# A nanobody against a phage head closure protein

A loop leucine stood out on the target, a phage head closure protein from Hyphomicrobiales: the starting nanobody's CDR2 gathered around it.

Target sequence: MTVFFIDPGRFRAPLALDVADLEPDGAGGLTGGWTETASFYGRVEPVAAGPRFAGDQFLEDTTHRITIRHRADVKAGMRLRKAGRHFAILSVHDPDESGRYLVCLAREEQL

Starting nanobody: EVQLVESGGGLVQAGGSLRLSCVASGIFSINGPMAWYRQPPGNERDWVATILIELTKYADSVKGRFTVSRDNAKNTLYLQMNSLEPEDTATYYCWDYKKKIWGQGTLVTVSS

This is the structural model for those sequences.
């Protein structure tokens, strides 16, 4: 089943979009900060077991698929945050090339 | 076990270009940040660039001339260096912020 069956009425999760501070800290690390740049609603779905193929990047680390309305400011490397849960965005694509939606393949990170 | 191996260094004239590679023996911290550093002769290591998936940041001294990128299928981090200057002469290292490992380094010498 492809992901083009998208029901925007299911976009009920409040999400914050965070961008990492990539400044080195002078000791071999990063300063580690995140800045919220946007907030919106989306649908957060755990990824079923098994590999993904055809048209999508195969990502072994993917734990969730997060679907949102299309917007220009979401990129891989950013983070989506829901009520203290953090989802590193691994890839972003328009699932049906209609310009209406984005699908973010994400890994939930542990704190 | 992960090891990082840099390559692509050499002697180049000022104004020239080189592309450095950093190959990981295992998968990178595929979703974690990686960086290039450089150590000029007789000096400390200086940060050059950081990449986190598609996000990048550069030291002011290299901005506009250097481009960091990665190819996850090849477990390889790249540094494209254009418009090289003698001040870019250094041993270049890749760094994995999560695993806290350095590569062995690759020497770049830029002659005037």
């Amino acid at each position: 089943m492809t992901v083009f069956f998208i029901d925007p009425g299911r976009f009920r999760a409040p999400l914050a979009l965070d961008v990492a501070d990539l400044e080195p800290d002078g000791a071999g690390g990063l300063t580690g900060g995140w800045t919220e740049t946007a907030s919106f609603y989306g649908r957060v779905e755990p990824v079923a077991a098994g590999p993904r193929f055809a048209g999508d990047q195969f990502l072994e680390d993917t734990t969730h698929r997060i679907t949102i309305r299309h917007r220009a400011d979401v990129k891989a490397g950013m983070r989506l945050r829901k009520a203290g849960r953090h989802f590193a965005i691994l890839s972003v694509h328009d699932p049906d090339e209609s310009g209406r939606y984005l699908v973010c393949l994400a890994r939930e990170e542990q704190l | 076990e992960v090891q990082l191996v840099e390559s692509g260094g050499g002697l180049v004239q000022a104004g020239g270009s080189l592309r450095l590679s950093c190959v990981a023996s295992g998968i990178f911290s595929i979703n974690g940040p990686m960086a290039w550093y450089r150590q000029p002769p007789g000096n400390e290591r200086d940060w050059v660039a950081t990449i986190l998936i598609e996000l990048t940041k550069y030291a002011d001294s290299v901005k506009g001339r250097f481009t960091v990128s990665r190819d996850n299928a090849k477990n390889t981090l790249y540094l494209q260096m254009n418009s090289l200057e003698p001040e870019d002469t250094a041993t270049y290292y890749c760094w994995d912020y999560k695993k806290k490992i350095w590569g062995q380094g690759t020497l770049v010498t830029v002659s005037s």

All structures and binding outcomes here were computed predictions, not measurements. Numbering is sequential along each chain and follows no antibody scheme.

That leucine, target L22, met binder T50, L52 and K57. Binder residues 53 to 55 lay along target K75 to M78, while binder W95 and Y97 covered the target's G28 to L30 loop. Each variant was built on the incumbent, the best design so far, and compared with it.

## K57->M

The K57->M variant looked like a far worse predicted binder than the incumbent. Lysine had rested against target L22 and formed a salt bridge with E23. Methionine offered length without charge, which may explain why no reliable complex emerged.

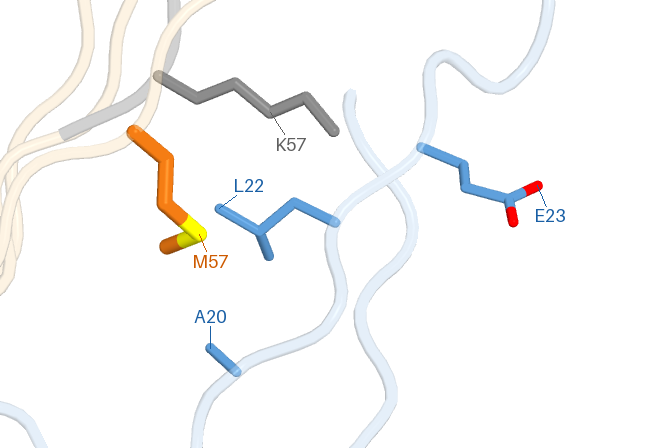
K57->M near target A20, L22 and E23, with the old side chain gray, the new one orange and target residues blue. Only one of the repeated predictions is pictured each time, with dashes for its possible hydrogen bonds; the text goes by what most predictions agree on, which may be fewer bonds.

## I27->Y/K57->Y/K98->W

This variant was predicted to be strongly affinity-lowering, and its placement was uncertain. Binder I27 and K98 had made no consistent target contact, so removing the charge at 57 was a likely, though not isolated, cause.

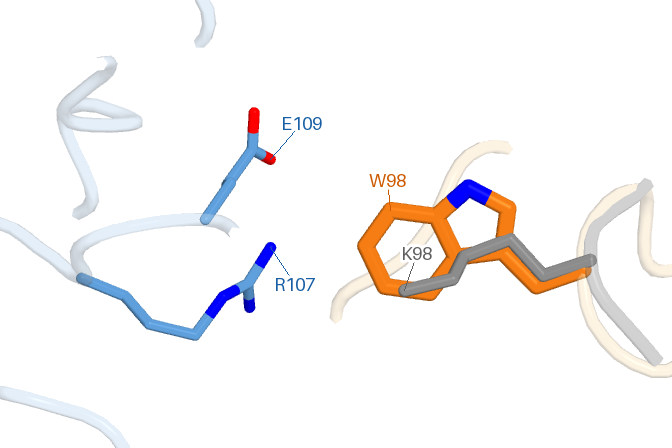
K98->W, overlaid on the earlier pose, near target R107 and E109.

## T50->I

The computed binding call for T50->I was a gain, making it the incumbent. Threonine had touched target L22, whereas isoleucine also reached P24. A larger, nonpolar side chain probably suited this hydrophobic patch. Binder K57 stopped packing against target E23 but kept the salt bridge.

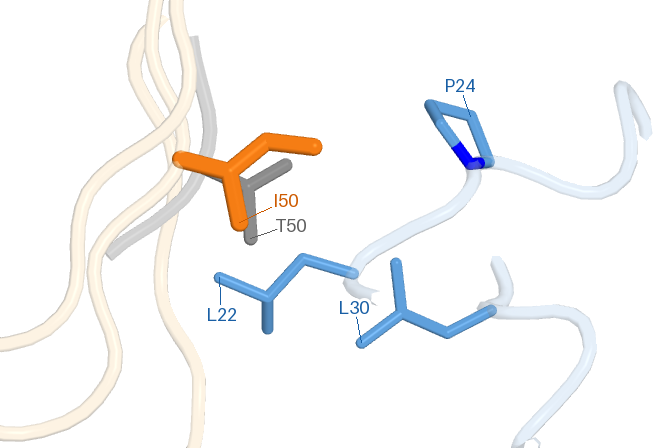
T50->I beside target L22, P24 and L30.

## F28->I/L55->I

This variant looked like a better predicted binder than the incumbent and replaced it. Binder position 28, in CDR1, had no lasting contact before or after, and I55 met target K75, G77 and M78 as leucine had. The contacts left the gain unexplained.

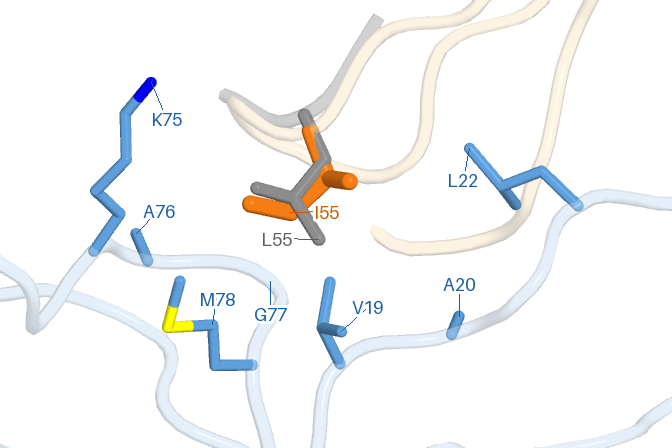
L55->I near target L22 and K75 to M78.

## G32->S/K57->R/Y97->F

This variant was predicted to be affinity-enhancing and was carried forward. Arginine kept the salt bridge to target E23, restored packing there and hydrogen-bonded to the backbone of D21 and L22. Its guanidinium group, rich in donors, plausibly helped, although it was not tested alone. Binder F97 covered the same loop as tyrosine, and S32 made no regular contact. Nearby, binder N31 gained packing against target L90 and a hydrogen bond to E109.

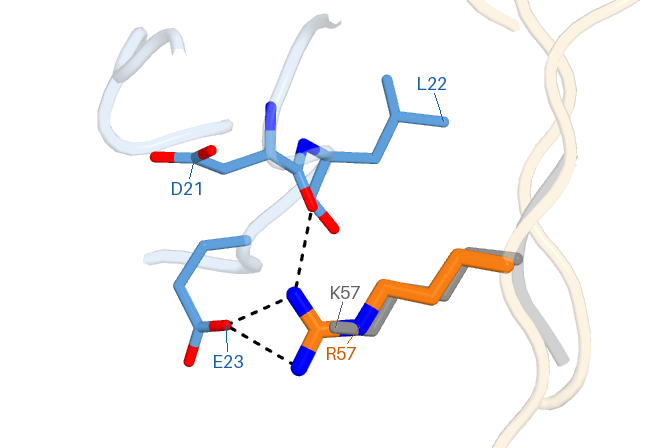
K57->R beside target D21, L22 and E23.

## I30->V/I50->V/L52->E

The computed binding call was a large loss. In the incumbent, binder I30 lay against target F58 and L90, and valine held neither. Binder V50 kept its partners, but E52 lost target G77 and put a charge beside L22, probably a poor match. Binder N31 and I53 both left target L90, and the bond to target E109 disappeared.

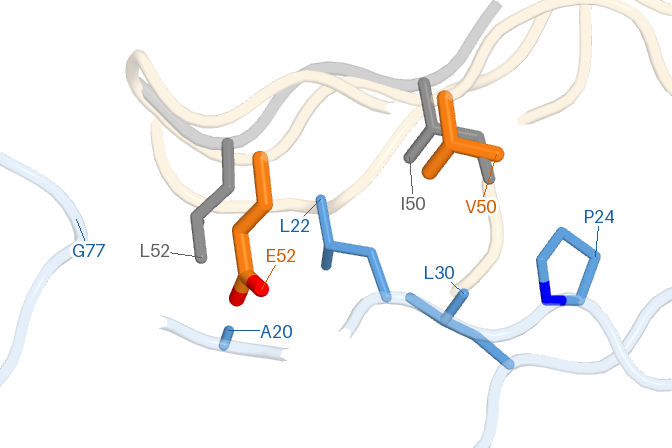
I50->V/L52->E near target L22, P24 and G77.

## I30->T/N31->T/R57->H

This variant looked like a much weaker predicted binder than the incumbent. Histidine, shorter and mostly neutral, touched target L22 without arginine's salt bridge or backbone bonds. Binder T30 lost target F58 and L90, while T31 hydrogen-bonded to target R107 instead of E109. Either CDR could have contributed.

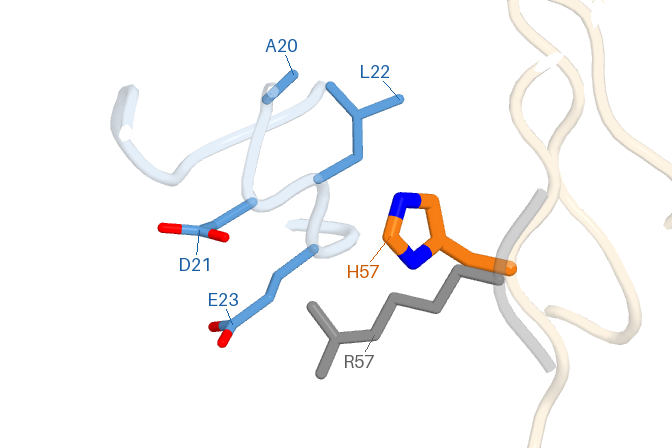
R57->H beside target D21, L22 and E23.

## E54->F/T56->V

This pair was predicted to lower affinity sharply. Binder E54 had shared a backbone hydrogen bond with target A76, while T56 only grazed target L22. Making both more hydrophobic gave no dependable structure from which to read a cause.

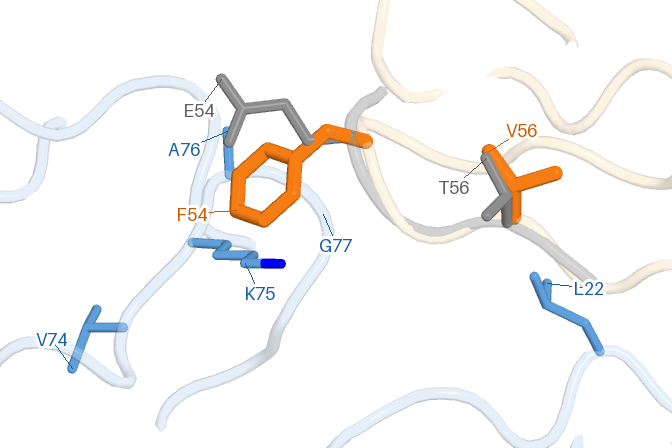
E54->F/T56->V, overlaid on the earlier pose, near target L22, K75 and A76.

## I53->V/E54->P/F97->L

The modelled call was a heavy loss, with no trustworthy binding mode. Proline lacks a backbone NH and may have disturbed the pairing with target A76. The other substitutions shrank side chains that had covered target A76, G77 and L90, and G28 to L30.

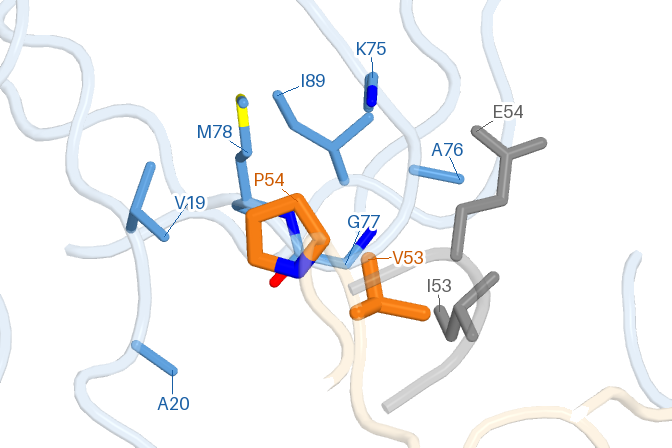
I53->V/E54->P, overlaid on the earlier pose, near target K75 to M78.

## S29->L/I53->N/F97->M

This variant looked far worse than the incumbent in predicted binding. Polar N53 lost target L90, M97 lost target G28, and binder L29 found no stable partner. Binder L52 also left target L22 and G77, and N31 lost its bond to target E109, suggesting a wider loosening.

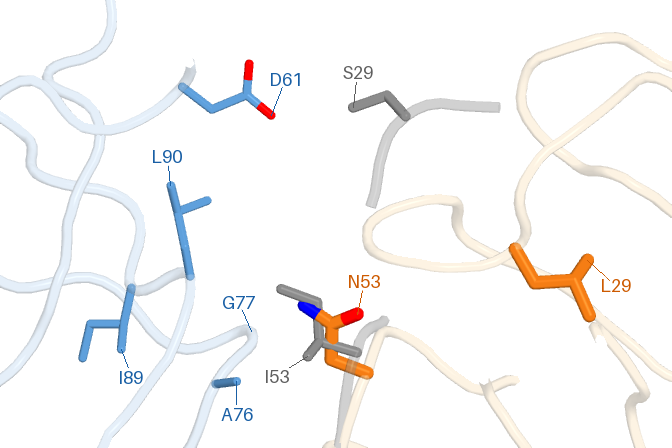
S29->L/I53->N near target D61, A76, G77 and L90.

## I53->W

Variant I53->W was predicted to be strongly affinity-lowering. Tryptophan retained isoleucine's partners and added target F58, while binder E54 reached target K75. However, binder N31 lost target L90 and binder L52 lost target G77. The bulky ring may have displaced its neighbours.

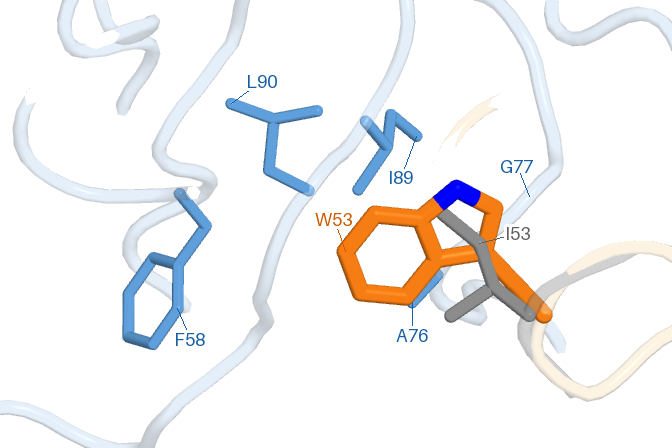
I53->W among target F58, A76, G77 and L90.

## E54->N

The computed call for E54->N was a large loss, and the nanobody could not be placed reliably. Glutamate's hydrogen bond to target A76 had used backbone atoms, which asparagine also has, so that bond did not explain the result. Charge or loop conformation may have mattered.

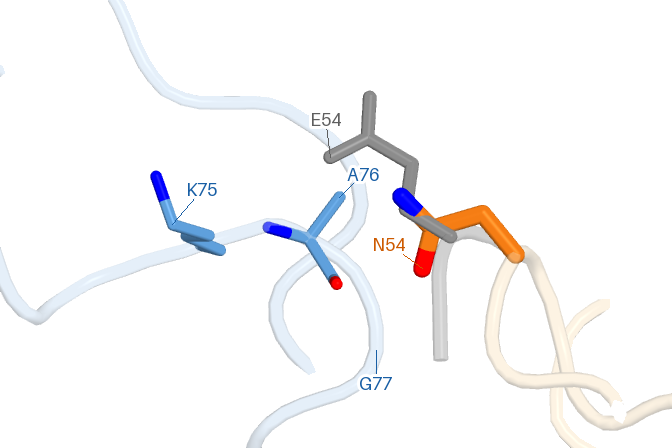
E54->N beside target K75, A76 and G77.

## N31->Y/P33->L

This CDR1 variant looked like a much poorer predicted binder than the incumbent. Tyrosine kept target L90, added L59 and hydrogen-bonded to Q57 instead of E109. Binder L33 still touched target L30, but binder L52 and I55 lost target L22, perhaps because the larger residues shifted the nanobody.

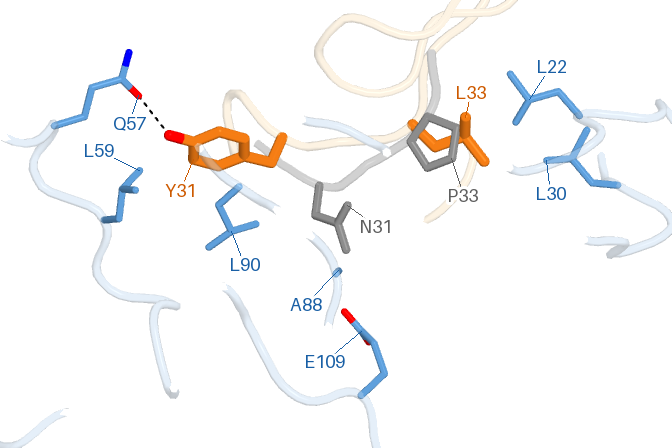
N31->Y/P33->L near target L30, Q57, L59, L90 and E109.

## S29->P/I30->V/R57->G

This variant was predicted to reduce affinity greatly and yielded no convincing complex. Glycine removed the side chain that had engaged target D21 to E23, while valine shortened the one facing target F58 and L90. Their effects could not be separated from proline's.

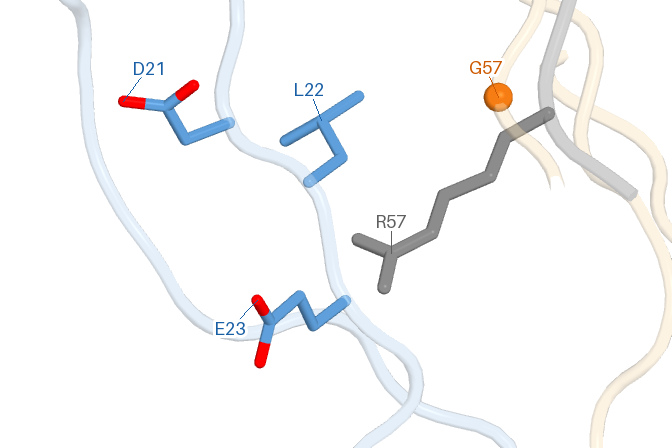
R57->G beside target D21, L22 and E23.

## I30->E/I55->S

The modelled binding call was a steep loss, with the pose unresolved. Binder I30 had covered target F58 and L90, and I55 had met target L22, K75, G77 and M78. Polar replacements probably suited these largely hydrophobic contacts poorly.

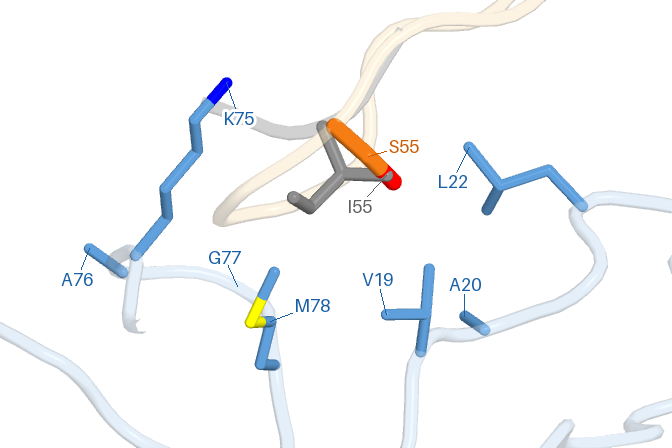
I55->S, overlaid on the earlier pose, near target L22, K75, G77 and M78.

## P33->A/I55->T/R57->K

This variant looked like a far weaker predicted binder than the incumbent. Threonine traded isoleucine's packing for a hydrogen bond to the backbone of target A76, and alanine only brushed target L30. Lysine kept the salt bridge and the bond to target D21, but lost the bond to L22. The new polar contact apparently could not compensate.

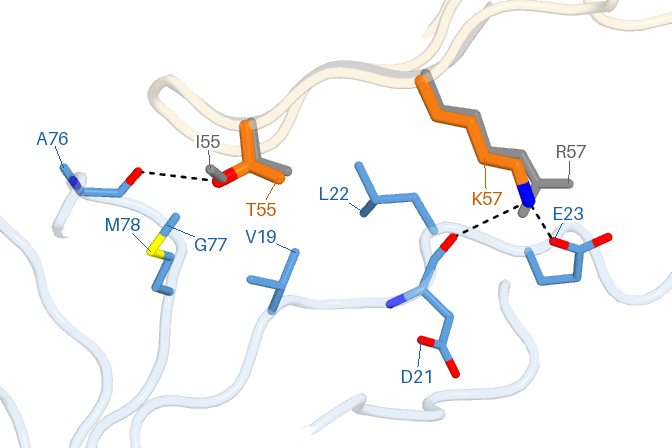
I55->T/R57->K near target D21 to E23 and A76 to M78.

## N31->Y/L52->G/I53->L

This variant was predicted to be severely affinity-lowering, with no credible placement. Glycine removed the side chain lying against target L22 and G77, and the other substitutions reshaped residues that had met target L90. Any of them could have been responsible.

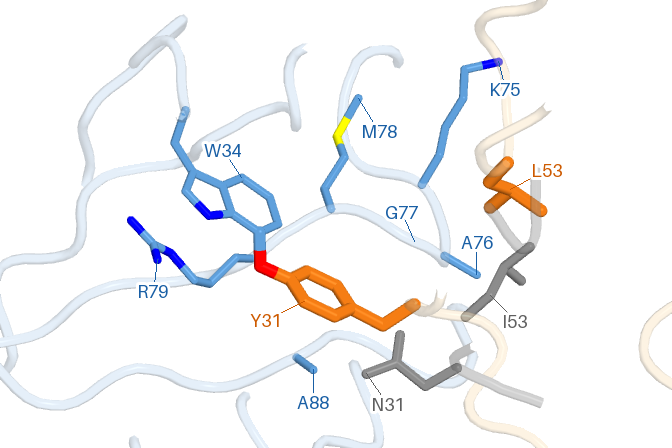
N31->Y/I53->L near target K75 to R79 and A88.

## L52->G/E54->F/R57->K

The computed call was a large loss, and the bound arrangement remained uncertain. These substitutions altered CDR2 residues that had held target D21 to E23, A76 and G77. Each had appeared in another losing combination, but none had been tested alone.

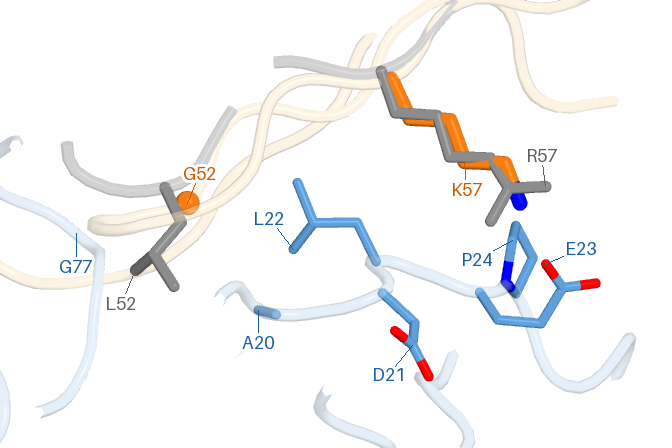
L52->G/R57->K, overlaid on the earlier pose, near target D21, L22, E23 and G77.

## What the target wanted

The best design carried F28->I/G32->S/T50->I/L55->I/K57->R/Y97->F and was predicted to bind far better than the start.

Final sequence: EVQLVESGGGLVQAGGSLRLSCVASGIISINSPMAWYRQPPGNERDWVAIILIEITRYADSVKGRFTVSRDNAKNTLYLQMNSLEPEDTATYYCWDFKKKIWGQGTLVTVSS

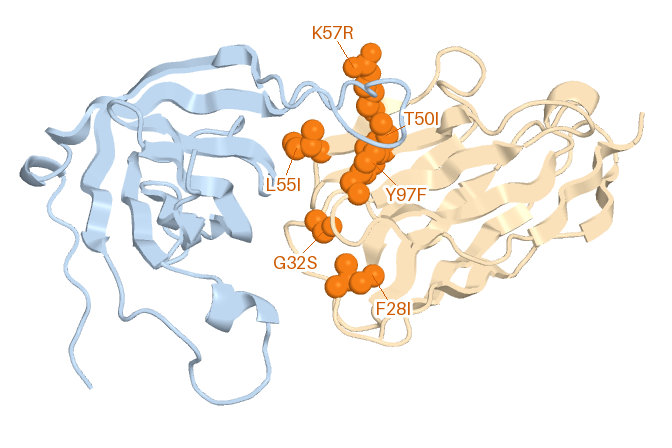
The final complex, with the target pale blue, the binder pale orange and side chains that differ from the start as orange spheres.

The predictions favored an aliphatic CDR2 surface, with binder I50, L52, I53 and I55 spread over target L22, P24, K75 to M78 and L90. Alongside it, they favored arginine at 57, pairing with target E23 and the adjacent backbone, and glutamate retained at 54. In CDR1, hydrophobic I30 covered target F58 and L90, while polar N31 bonded to target E109. Binder P33, W47, W95 and F97 supplied rings against the target loop from P24 to L30.

Single substitutions gave the clearest guidance: the predictions preferred isoleucine to threonine at binder position 50, and disfavored tryptophan at 53, asparagine at 54 and methionine at 57. Combined substitutions suggested, less certainly, avoiding smaller or polar side chains at binder positions 30, 52, 53 and 55, and other uncharged residues at 57.